# Shaping a minibinder for a MerR family regulator

Target, a MerR family transcriptional regulator from Bacillales: MNNYKIEEVSKECGLTKRTIRYYEELGLLFPPERSEGGYRLYSDKHIERLKQITNARDVLGVSLQEIQEFVTMSEEFMSMRQGIRETEDRAAKLKKIEDLEENIIKQRQLINQKLEKLMDFRNHIDELNQRVQEAKTKYQS

Starting minibinder, 83 residues: SSSDDAKTLALDILLMAAVRLFREHARKNIRRLRETGSPEAAQAVRQLLRHIRQIAPSLSPENRRAAEEILRTLEREFREAMQ

A model of the two together, with the target as the first chain:
């Protein structure tokens, strides 16, 4: 079993100990086990989760609130899946599958809208930079 | 728990959507590089590849394999465009 102290996790994930504990307080990171001495012991799964949160924040620029919204939608998805498995009536099961499809579509739309807005802004900045480079060339020659 | 599974799923979906969008923009910049030789297009491709490489290890096994395939394809196309 891979057991890491918070300092090792902090180094591996590039996060402060305070940030790791804050994610635990928010429920984004599940609580670690405790050693016989009472200190926190983290697993590879904790490191994976922290890296996912860090990538979402640092690479994509999504907020913790936005991550929580996506989590809420995924919790709804998991609940719907369980409801489908527990349903025996064919017509009721089909209706629940259709509701699940609608949930997936909404989740995809939200994600794509956010990402597309970020990429449109970056493209606009790239276009402005290109115009600056063209102006520099014009006045250097 | 099922709540932790939902969080893992949400993050995996989000990050893989970003990888696919980065691929689209990388391919656009590879095309621009072929057409114009733009150093700016080449730098944009390098940055987008760096983002995908950073994300890939944190994905589910299935999505990690897909992201690695995307990287291999983009790296080959970029190399060819730089020739």
């Amino acid at each position: 079993m891979n057991n890491y102290k918070i300092e090792e996790v902090s180094k591996e994930c590039g996060l402060t100990k305070r940030t790791i504990r804050y994610y635990e307080e928010l429920g984004l990171l599940f609580p670690p086990e405790r050693s016989e001495g009472g200190y926190r012991l983290y697993s590879d799964k904790h490191i994976e989760r922290l890296k996912q949160i860090t990538n979402a924040r640092d690479v994509l620029g999504v907020s913790l609130q936005e991550i929580q919204e996506f989590v809420t939608m995924s919790e709804e998805f998991m609940s719907m899946r369980q409801g489908i498995r527990e349903t025996e009536d064919r017509a009721a099961k089909l209706k629940k599958i259709e509701d699940l499809e609608e949930n997936i579509i909404k989740q995809r739309q939200l994600i794509n809208q956010k990402l597309e807005k970020l990429m449109d802004f970056r493209n606009h900045i790239d276009e402005l930079n290109q115009r600056v480079q063209e102006a520099k060339t014009k006045y250097q020659s | 728990s099922s709540s932790d599974d939902a969080k893992t799923l949400a993050l995996d979906i989000l990050l893989m959507a970003a990888v696919r969008l980065f691929r689209e923009h990388a391919r656009k910049n590879i095309r621009r590089l072929r057409e114009t030789g733009s150093p700016e297009a080449a730098q944009a491709v390098r940055q987008l590849l760096r983002h995908i490489r950073q994300i890939a290890p944190s994905l589910s096994p299935e999505n990690r394999r897909a992201a690695e395939e995307i990287l291999r394809t983009l790296e080959r196309e970029f190399r060819e465009a730089m020739q």

The site is mostly helical. Binder helix 1 lies along a hydrophobic surface that includes target Leu60, Phe70, Val71, Leu115 and Met119, while helix 2 meets target Gln52, Asn55 and Val59. All structures and binding outcomes here are computational estimates, and none has been measured.

Each trial changes binder residues in the best design so far, called the baseline. Their contact partners always belong to the target.

## Trial 1

The changes are Asp4Glu, Leu9Met, Ala10Lys and Gln54Phe. Originally, Asp4 touches target Phe30 and Arg49, Leu9 meets Phe77 and Met78, Ala10 sits against Phe70 and Val71, and Gln54 hydrogen-bonds to Asn55.

Computationally, this binder compares very unfavorably with the baseline. No reliable placement emerges. A long, charged lysine may not fit alanine's hydrophobic spot.

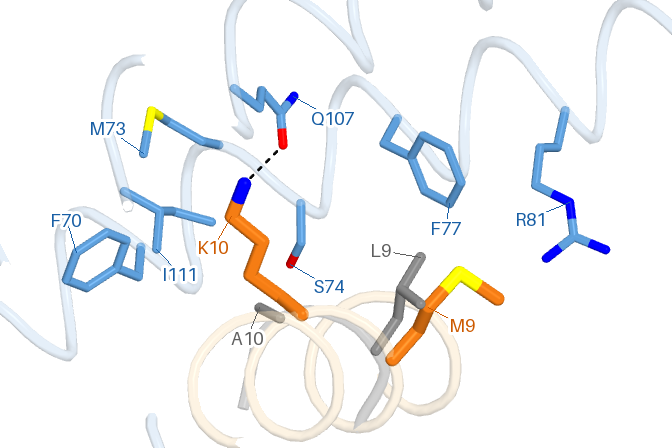
Ala10Lys and Leu9Met near target Phe70 and Phe77, with old side chains gray, new ones orange and target residues blue. Here and below, any dashes link polar atoms that lie close in one sampled model; the text counts only contacts that most of the models share.

## Trial 2

Ala10Met comes with Leu21Ile, Phe22Leu and Ser58Thr. Ala10 faces target Phe70, Leu21 and Phe22 share Met119, and Ser58 hydrogen-bonds to Gln52 and Asn55.

The binder is expected to attach far less firmly. Its position is uncertain, but methionine is uncharged, so size alone could matter at position 10.

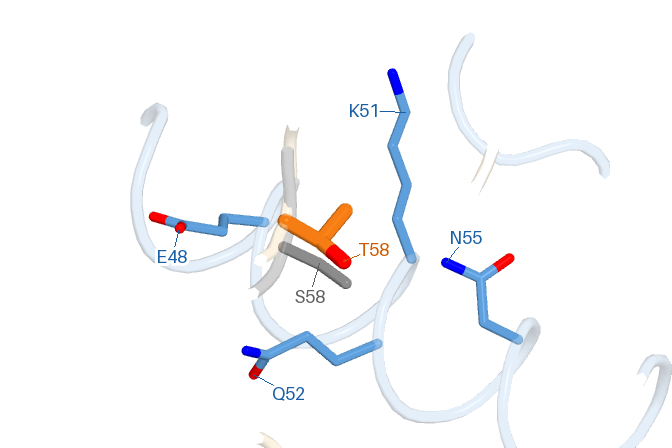
Ser58Thr beside target Lys51, Gln52 and Asn55.

## Trial 3

Leu21Val is paired with Ser58Thr. Leu21 rests on target Leu115, Glu116 and Met119, and Ser58 on Lys51 and Gln52.

The predicted outcome is about a wash, and the baseline stays. Val21 reaches only Leu115, while Thr58 preserves serine's hydrogen bonds. This tolerance points to Ala10Met or Phe22Leu as likelier culprits in trial 2.

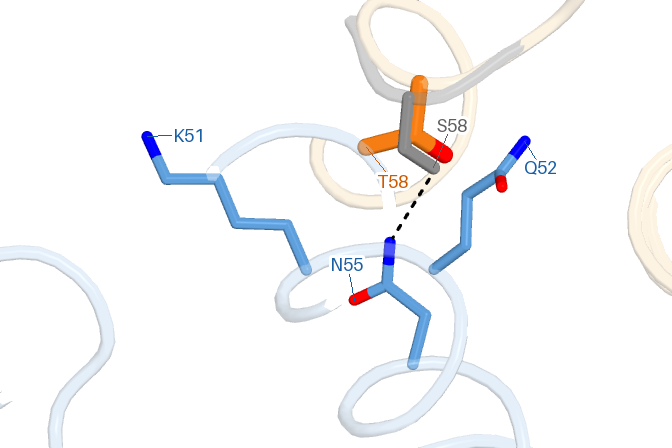
Ser58Thr with target Lys51, Gln52 and Asn55.

## Trial 4

The changes are Asp4Gln, Leu11Tyr, Leu14Val and His51Leu. Asp4 touches target Phe30, Leu11 meets Gln52, Leu14 spans Leu60 and Phe70, and His51 lies on Val59.

The result is predicted to be a poorer binder. Tyr11 reaches further, to target Ile53 and Ile67, but Val14 loses Leu60. Shortening this hydrophobic side chain may cost more than the ring adds.

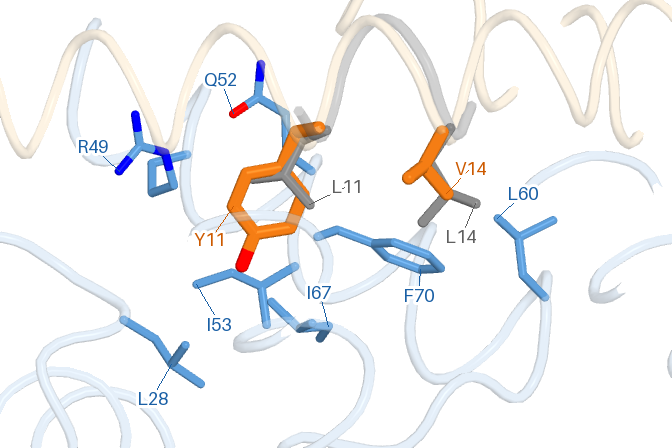
Leu11Tyr and Leu14Val among target Gln52, Leu60, Ile67 and Phe70.

## Trial 5

Leu9Tyr, Ala10Gln, Phe22Trp and Ile55Tyr all add bulk. Leu9 touches target Phe77, Ala10 meets Phe70, and both Phe22 and Ile55 contact Val59.

Computed binding falls far below the baseline, with no dependable bound arrangement. Crowding is plausible, although no single change can be blamed.

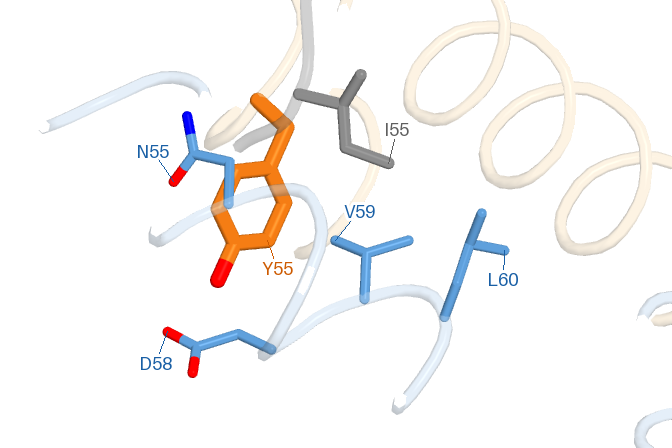
Ile55Tyr near target Asn55, Asp58 and Val59.

## Trial 6

Ala6Ser, Leu9Glu, Ala18Gln and Leu21Arg make helix 1 more polar. The old residues touch target Ser74, Phe77, Leu60 and Met119, respectively.

The binder is expected to hold less firmly. Glu9 loses Phe77, and Arg21 only grazes Leu115. Charged groups probably cover these hydrophobic patches less well than leucine.

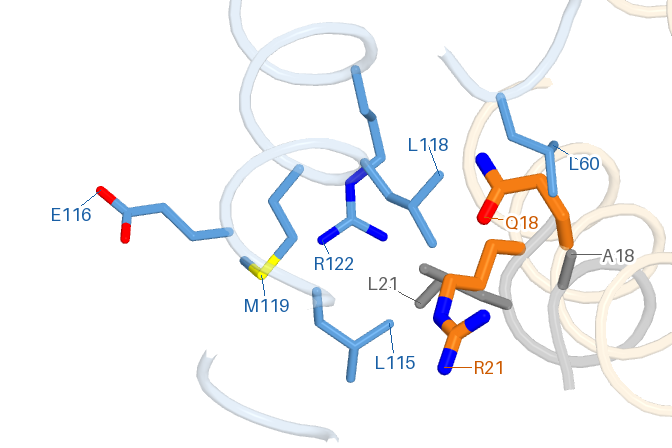
Leu21Arg and Ala18Gln near target Leu60, Leu115 and Met119.

## Trial 7

The changes are Ile13Asn, Glu40Val, Ser58Thr and Thr73Glu. Ile13 brushes target Ile111, and Ser58 bonds to Gln52 and Asn55. Glu40 in helix 2 and Thr73 in helix 3 lack lasting partners.

The predicted outcome is a gain, and all four changes enter the baseline. Val40 now rests against target Gln130, Thr58 keeps the hydrogen bonds, and Asn13 and Glu73 make no stable contact. The new packing may explain the gain, but its effect is not isolated.

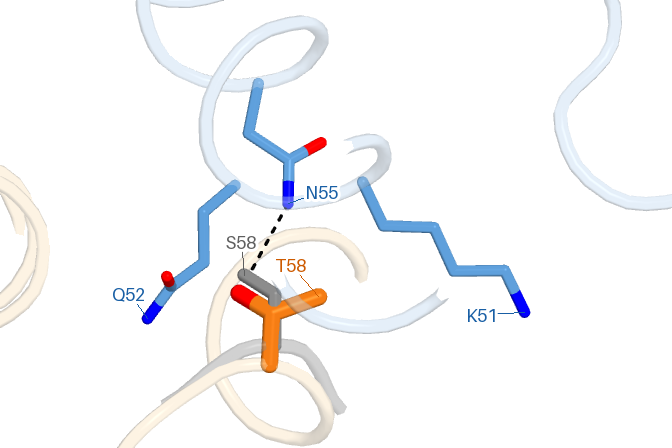
Ser58Thr facing target Lys51, Gln52 and Asn55.

## Trial 8

Lys7Arg, Ala10Tyr, Glu24Ala and Gln54Arg come together. Lys7 bonds to the backbone of target Gly27, Ala10 meets Phe70 and Val71, Glu24 lies near the like-charged Glu116, and Gln54 bonds to Asn55.

These changes are predicted to leave a much poorer binder. Arg7 and Arg54 form salt bridges to target Glu75 and Asp58, but Tyr10 leaves Phe70 and Val71 for Met73, Ser74 and Gln107. Alanine's niche again seems too small for a replacement.

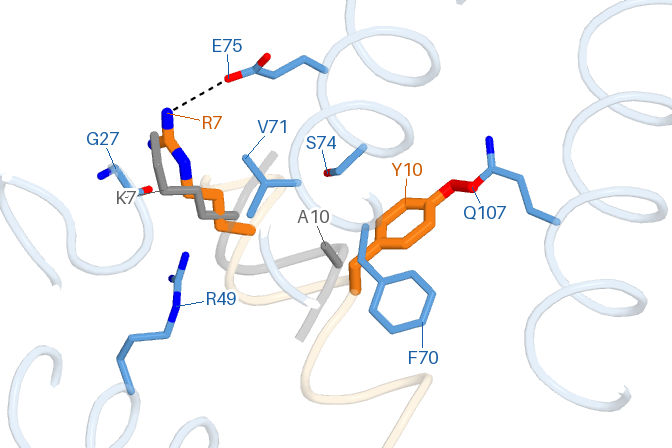
Lys7Arg and Ala10Tyr among target Gly27, Phe70, Glu75 and Gln107.

## Trial 9

Ala44Ser and His51Asn both lie in helix 2. Ala44 has no regular partner, while His51 touches target Val59 and hydrogen-bonds to Arg122.

Computationally, this binder compares favorably and becomes the baseline. Ser44 hydrogen-bonds to target Asp126, and Asn51 keeps Val59 but gives up Arg122. A hydroxyl suits a neighboring carboxylate, though either change could contribute.

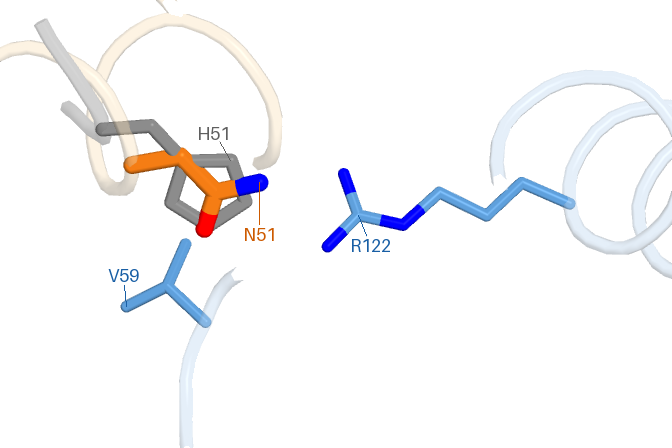
His51Asn beside target Val59 and Arg122.

## Trial 10

The changes are Ala6Leu, Leu9Arg, Asn51Ala and Gln54Arg. Ala6 touches target Ser74 and Glu75, Leu9 covers Phe77 and Met78, and Asn51 and Gln54 share Val59.

The binder is expected to attach much less firmly. Arg9 and Ala51 retain only glancing contacts. The lost packing probably outweighs the salt bridge from Arg54 to target Asp58.

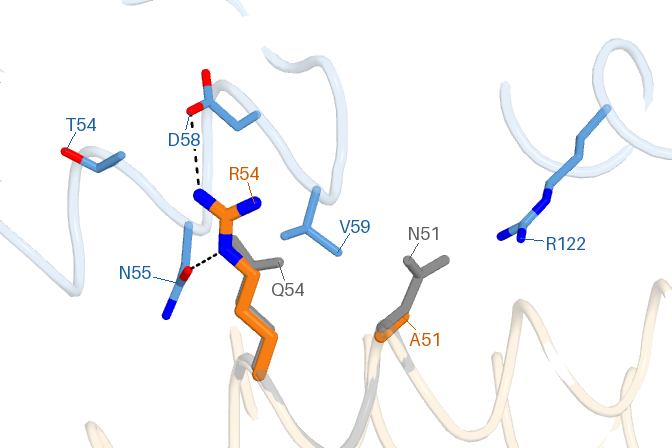
Gln54Arg and Asn51Ala near target Asn55, Asp58 and Val59.

## Trial 11

Leu14Ala, Ala18Lys, Leu21Tyr and Phe22Trp alter the middle of helix 1. Leu14, Ala18 and Phe22 surround target Leu60, while Leu21 meets Leu115 and Met119.

The modelled outcome is a large loss, and the binder cannot be placed reliably. Removing a leucine and adding charge and bulk nearby likely disrupts the hydrophobic fit.

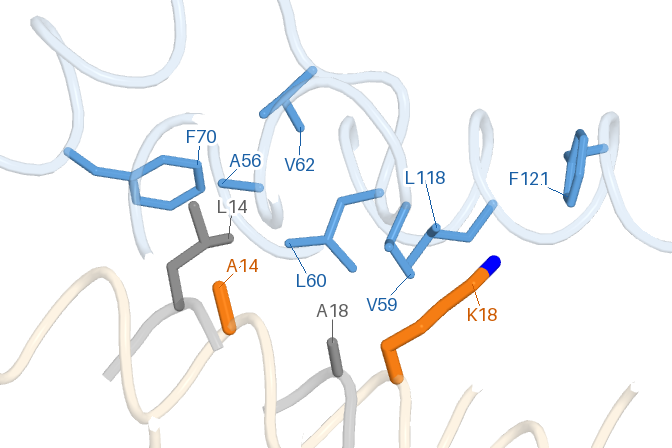
Leu14Ala and Ala18Lys around target Leu60, Val62 and Phe70.

## Trial 12

The changes are Asp4Gln, Lys7Met, Ala18Leu and Leu48Met. Asp4 touches target Phe30, Lys7 bonds to Gly27, Ala18 meets Leu60 and Leu115, and Leu48 skims Met119.

The prediction is a far poorer binder, with no trustworthy bound structure. Methionine cannot donate lysine's hydrogen bond, and leucine may crowd position 18.

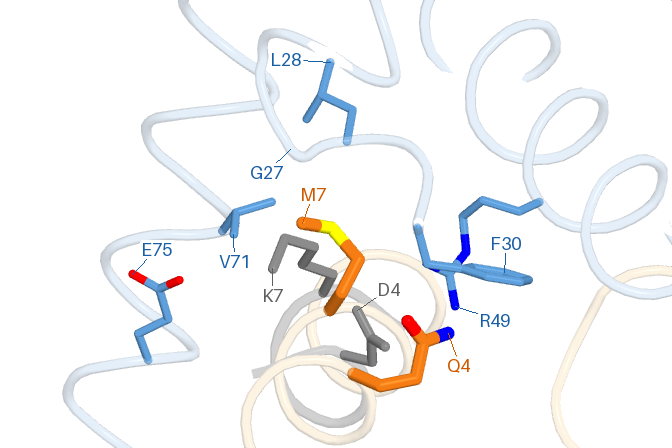
Lys7Met and Asp4Gln near target Gly27, Phe30 and Arg49.

## Trial 13

Thr8Asp joins Asp12Ile, Leu15His and Ala18Trp. Thr8 hydrogen-bonds to target Arg49, Asp12 grazes Gln52, and Leu15 and Ala18 both touch Leu60.

Computed binding compares very unfavorably with the baseline. Asp8 forms a salt bridge with Arg49 and Trp18 spreads across Leu60, Ile111 and Leu118, but His15 loses Asn55 and Leu60. Binder Leu21 also leaves target Met119, suggesting that the large ring shifts helix 1.

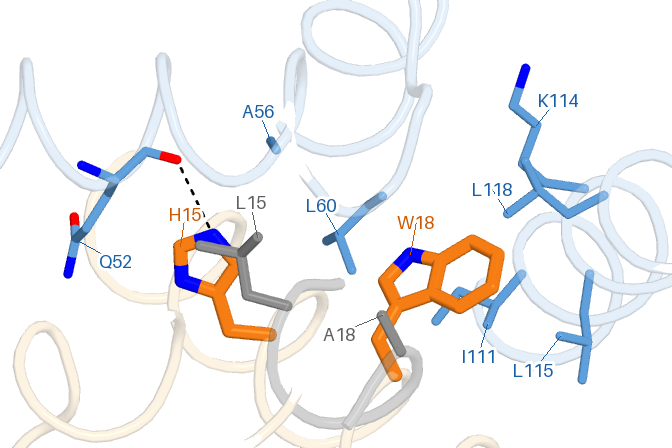
Ala18Trp and Leu15His among target Gln52, Leu60 and Leu115.

## Trial 14

The changes are Ala6Val, Asp12Ser, Arg20Pro and Thr58Ser. Ala6 touches target Ser74 and Glu75, Asp12 grazes Gln52, Arg20 has no lasting partner, and Thr58 bonds to Gln52 and Asn55.

The binder is expected to attach more firmly, and all four changes carry forward. Val6 reaches target Met78, and unchanged binder residues gain too: Lys7 forms a salt bridge with Glu75, and Thr8 a backbone hydrogen bond with Gln52. Helix 1 may be better seated. Proline usually strains a helix, and the contacts do not explain its role here.

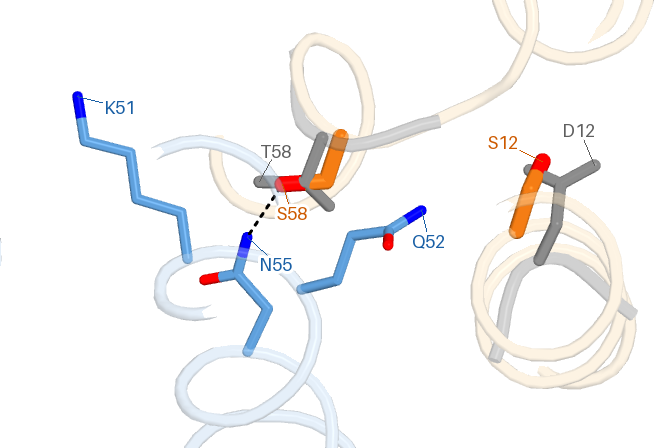
Thr58Ser and Asp12Ser beside target Lys51, Gln52 and Asn55.

## Trial 15

Thr8Asp comes with Pro20Tyr, Lys28Arg and Asn51Ala. Thr8 bonds to target Arg49 and Gln52, Pro20 lacks a stable partner, Lys28 brushes Asn123 and Glu127, and Asn51 touches Val59.

The predicted outcome is a heavy loss. Asp8 pairs with Arg49 but loses Gln52, and Ala51 no longer holds Val59. The salt bridge apparently cannot compensate.

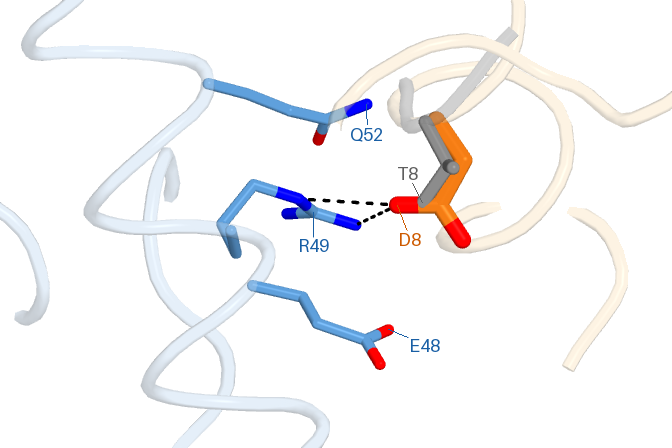
Thr8Asp near target Glu48, Arg49 and Gln52.

## Trial 16

The changes are Val6Leu, Lys7Ile, Ser12Asp and Lys28Gln. Val6 touches target Glu75 and Met78, Lys7 engages Gly27, Val71 and Glu75, and Ser12 and Lys28 make only faint contacts.

This is predicted to leave a poorer binder. Leu6 loses Met78, while Ile7 keeps Val71 without the hydrogen bond or salt bridge. Packing alone probably cannot replace lysine's amino group.

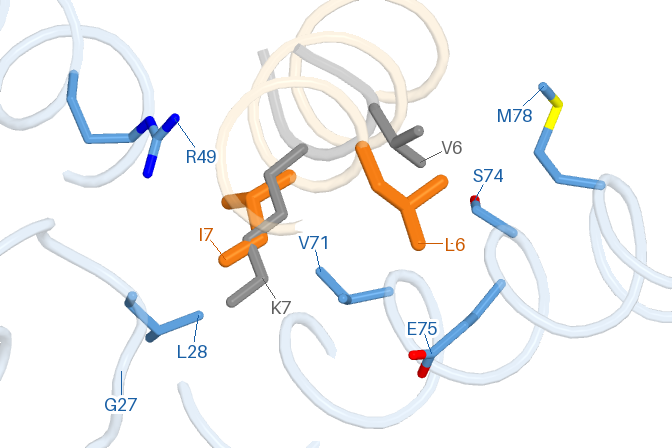
Lys7Ile and Val6Leu among target Gly27, Val71, Glu75 and Met78.

## Trial 17

Lys7Arg, Thr8Asp, Val40Glu and Gln54Arg all install charged residues. The old side chains contact target Glu75, Arg49, Asn129 and Asn55, respectively.

Computationally, binding is far less favorable than in the baseline. Arg7, Asp8 and Arg54 all form salt bridges, while Glu40 only skims the target. Weaker packing there may contribute, but the contacts do not explain so large a drop.

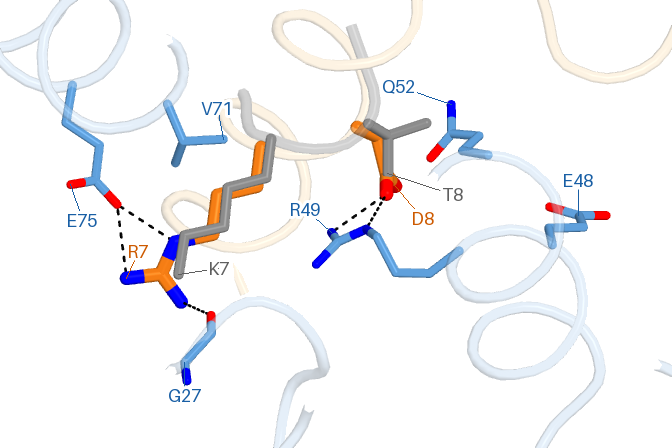
Lys7Arg and Thr8Asp near target Gly27, Arg49 and Glu75.

## Trial 18

Leu11His is paired with Asn51Leu. Leu11 lies against target Gln52 and Val71, and Asn51 against Val59.

The binder is expected to hold far less firmly, and its placement is unresolved. As with tyrosine earlier, a polar ring may suit position 11 less well than leucine, although both trials also put leucine at 51.

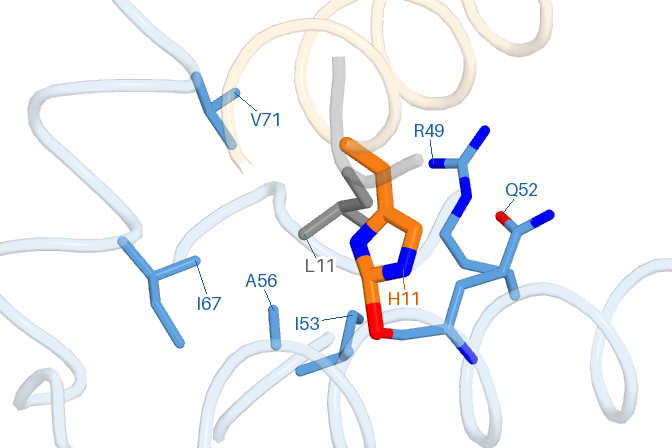
Leu11His among target Gln52, Ile67 and Val71.

## Trial 19

Val6Ala, Val40Glu, Asn51His and Glu73Thr restore starting residues. Val6 touches target Glu75 and Met78, Val40 meets Asn129, Asn51 meets Val59, and Glu73 has no lasting partner.

The modelled outcome is a loss. His51 keeps Val59, but Ala6 and Glu40 make only light contact, and binder Ser44 loses its bond to target Asp126. This suggests that packing at the ends of the interface matters.

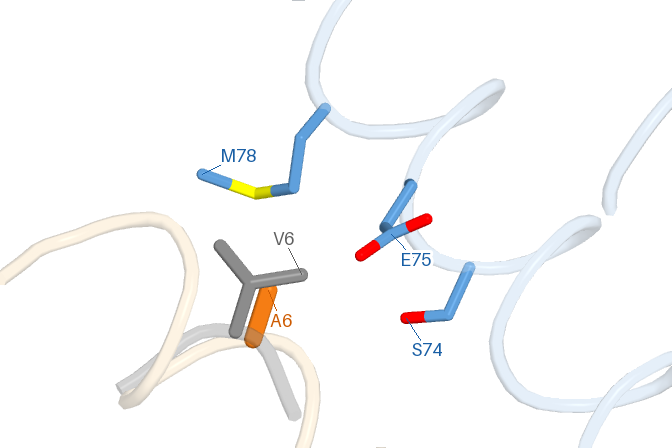
Val6Ala beside target Ser74, Glu75 and Met78.

## What this target wants

The best design comes from trial 14 and is predicted to bind far better than the start. It carries Ala6Val, Asp12Ser, Ile13Asn, Arg20Pro, Glu40Val, Ala44Ser, His51Asn and Thr73Glu.

Final sequence: SSSDDVKTLALSNLLMAAVPLFREHARKNIRRLRETGSPVAAQSVRQLLRNIRQIAPSLSPENRRAAEEILRELEREFREAMQ

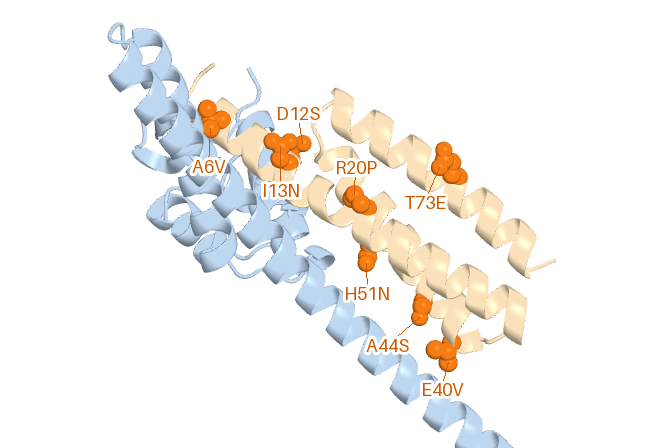
The final complex, with the target pale blue, the binder pale orange and side chains that differ from the start as orange spheres.

Because the changes come in groups, preferences at single positions are inferences. On binder helix 1, the predictions favor a closely fitted hydrophobic face: leucines at 11, 14 and 15, Phe22, and small alanines at 10 and 18, together covering target Leu60, Phe70, Val71 and Met119. Near the start of that helix, they favor Val6 against target Met78, Lys7 reaching Gly27 and Glu75, and a neutral Thr8 beside Arg49.

On binder helix 2, they favor Val40 near target Asn129, Ser44 bonding to Asp126, Asn51 against Val59, and neutral hydrogen-bonding side chains at 54 and 58 for Asn55.

The predictions argue against enlarging binder positions 10 and 18, shrinking 14, or placing charge at 9. Added salt bridges are no guarantee either: every design with Asp8 or Arg54 is predicted to bind far worse than its baseline.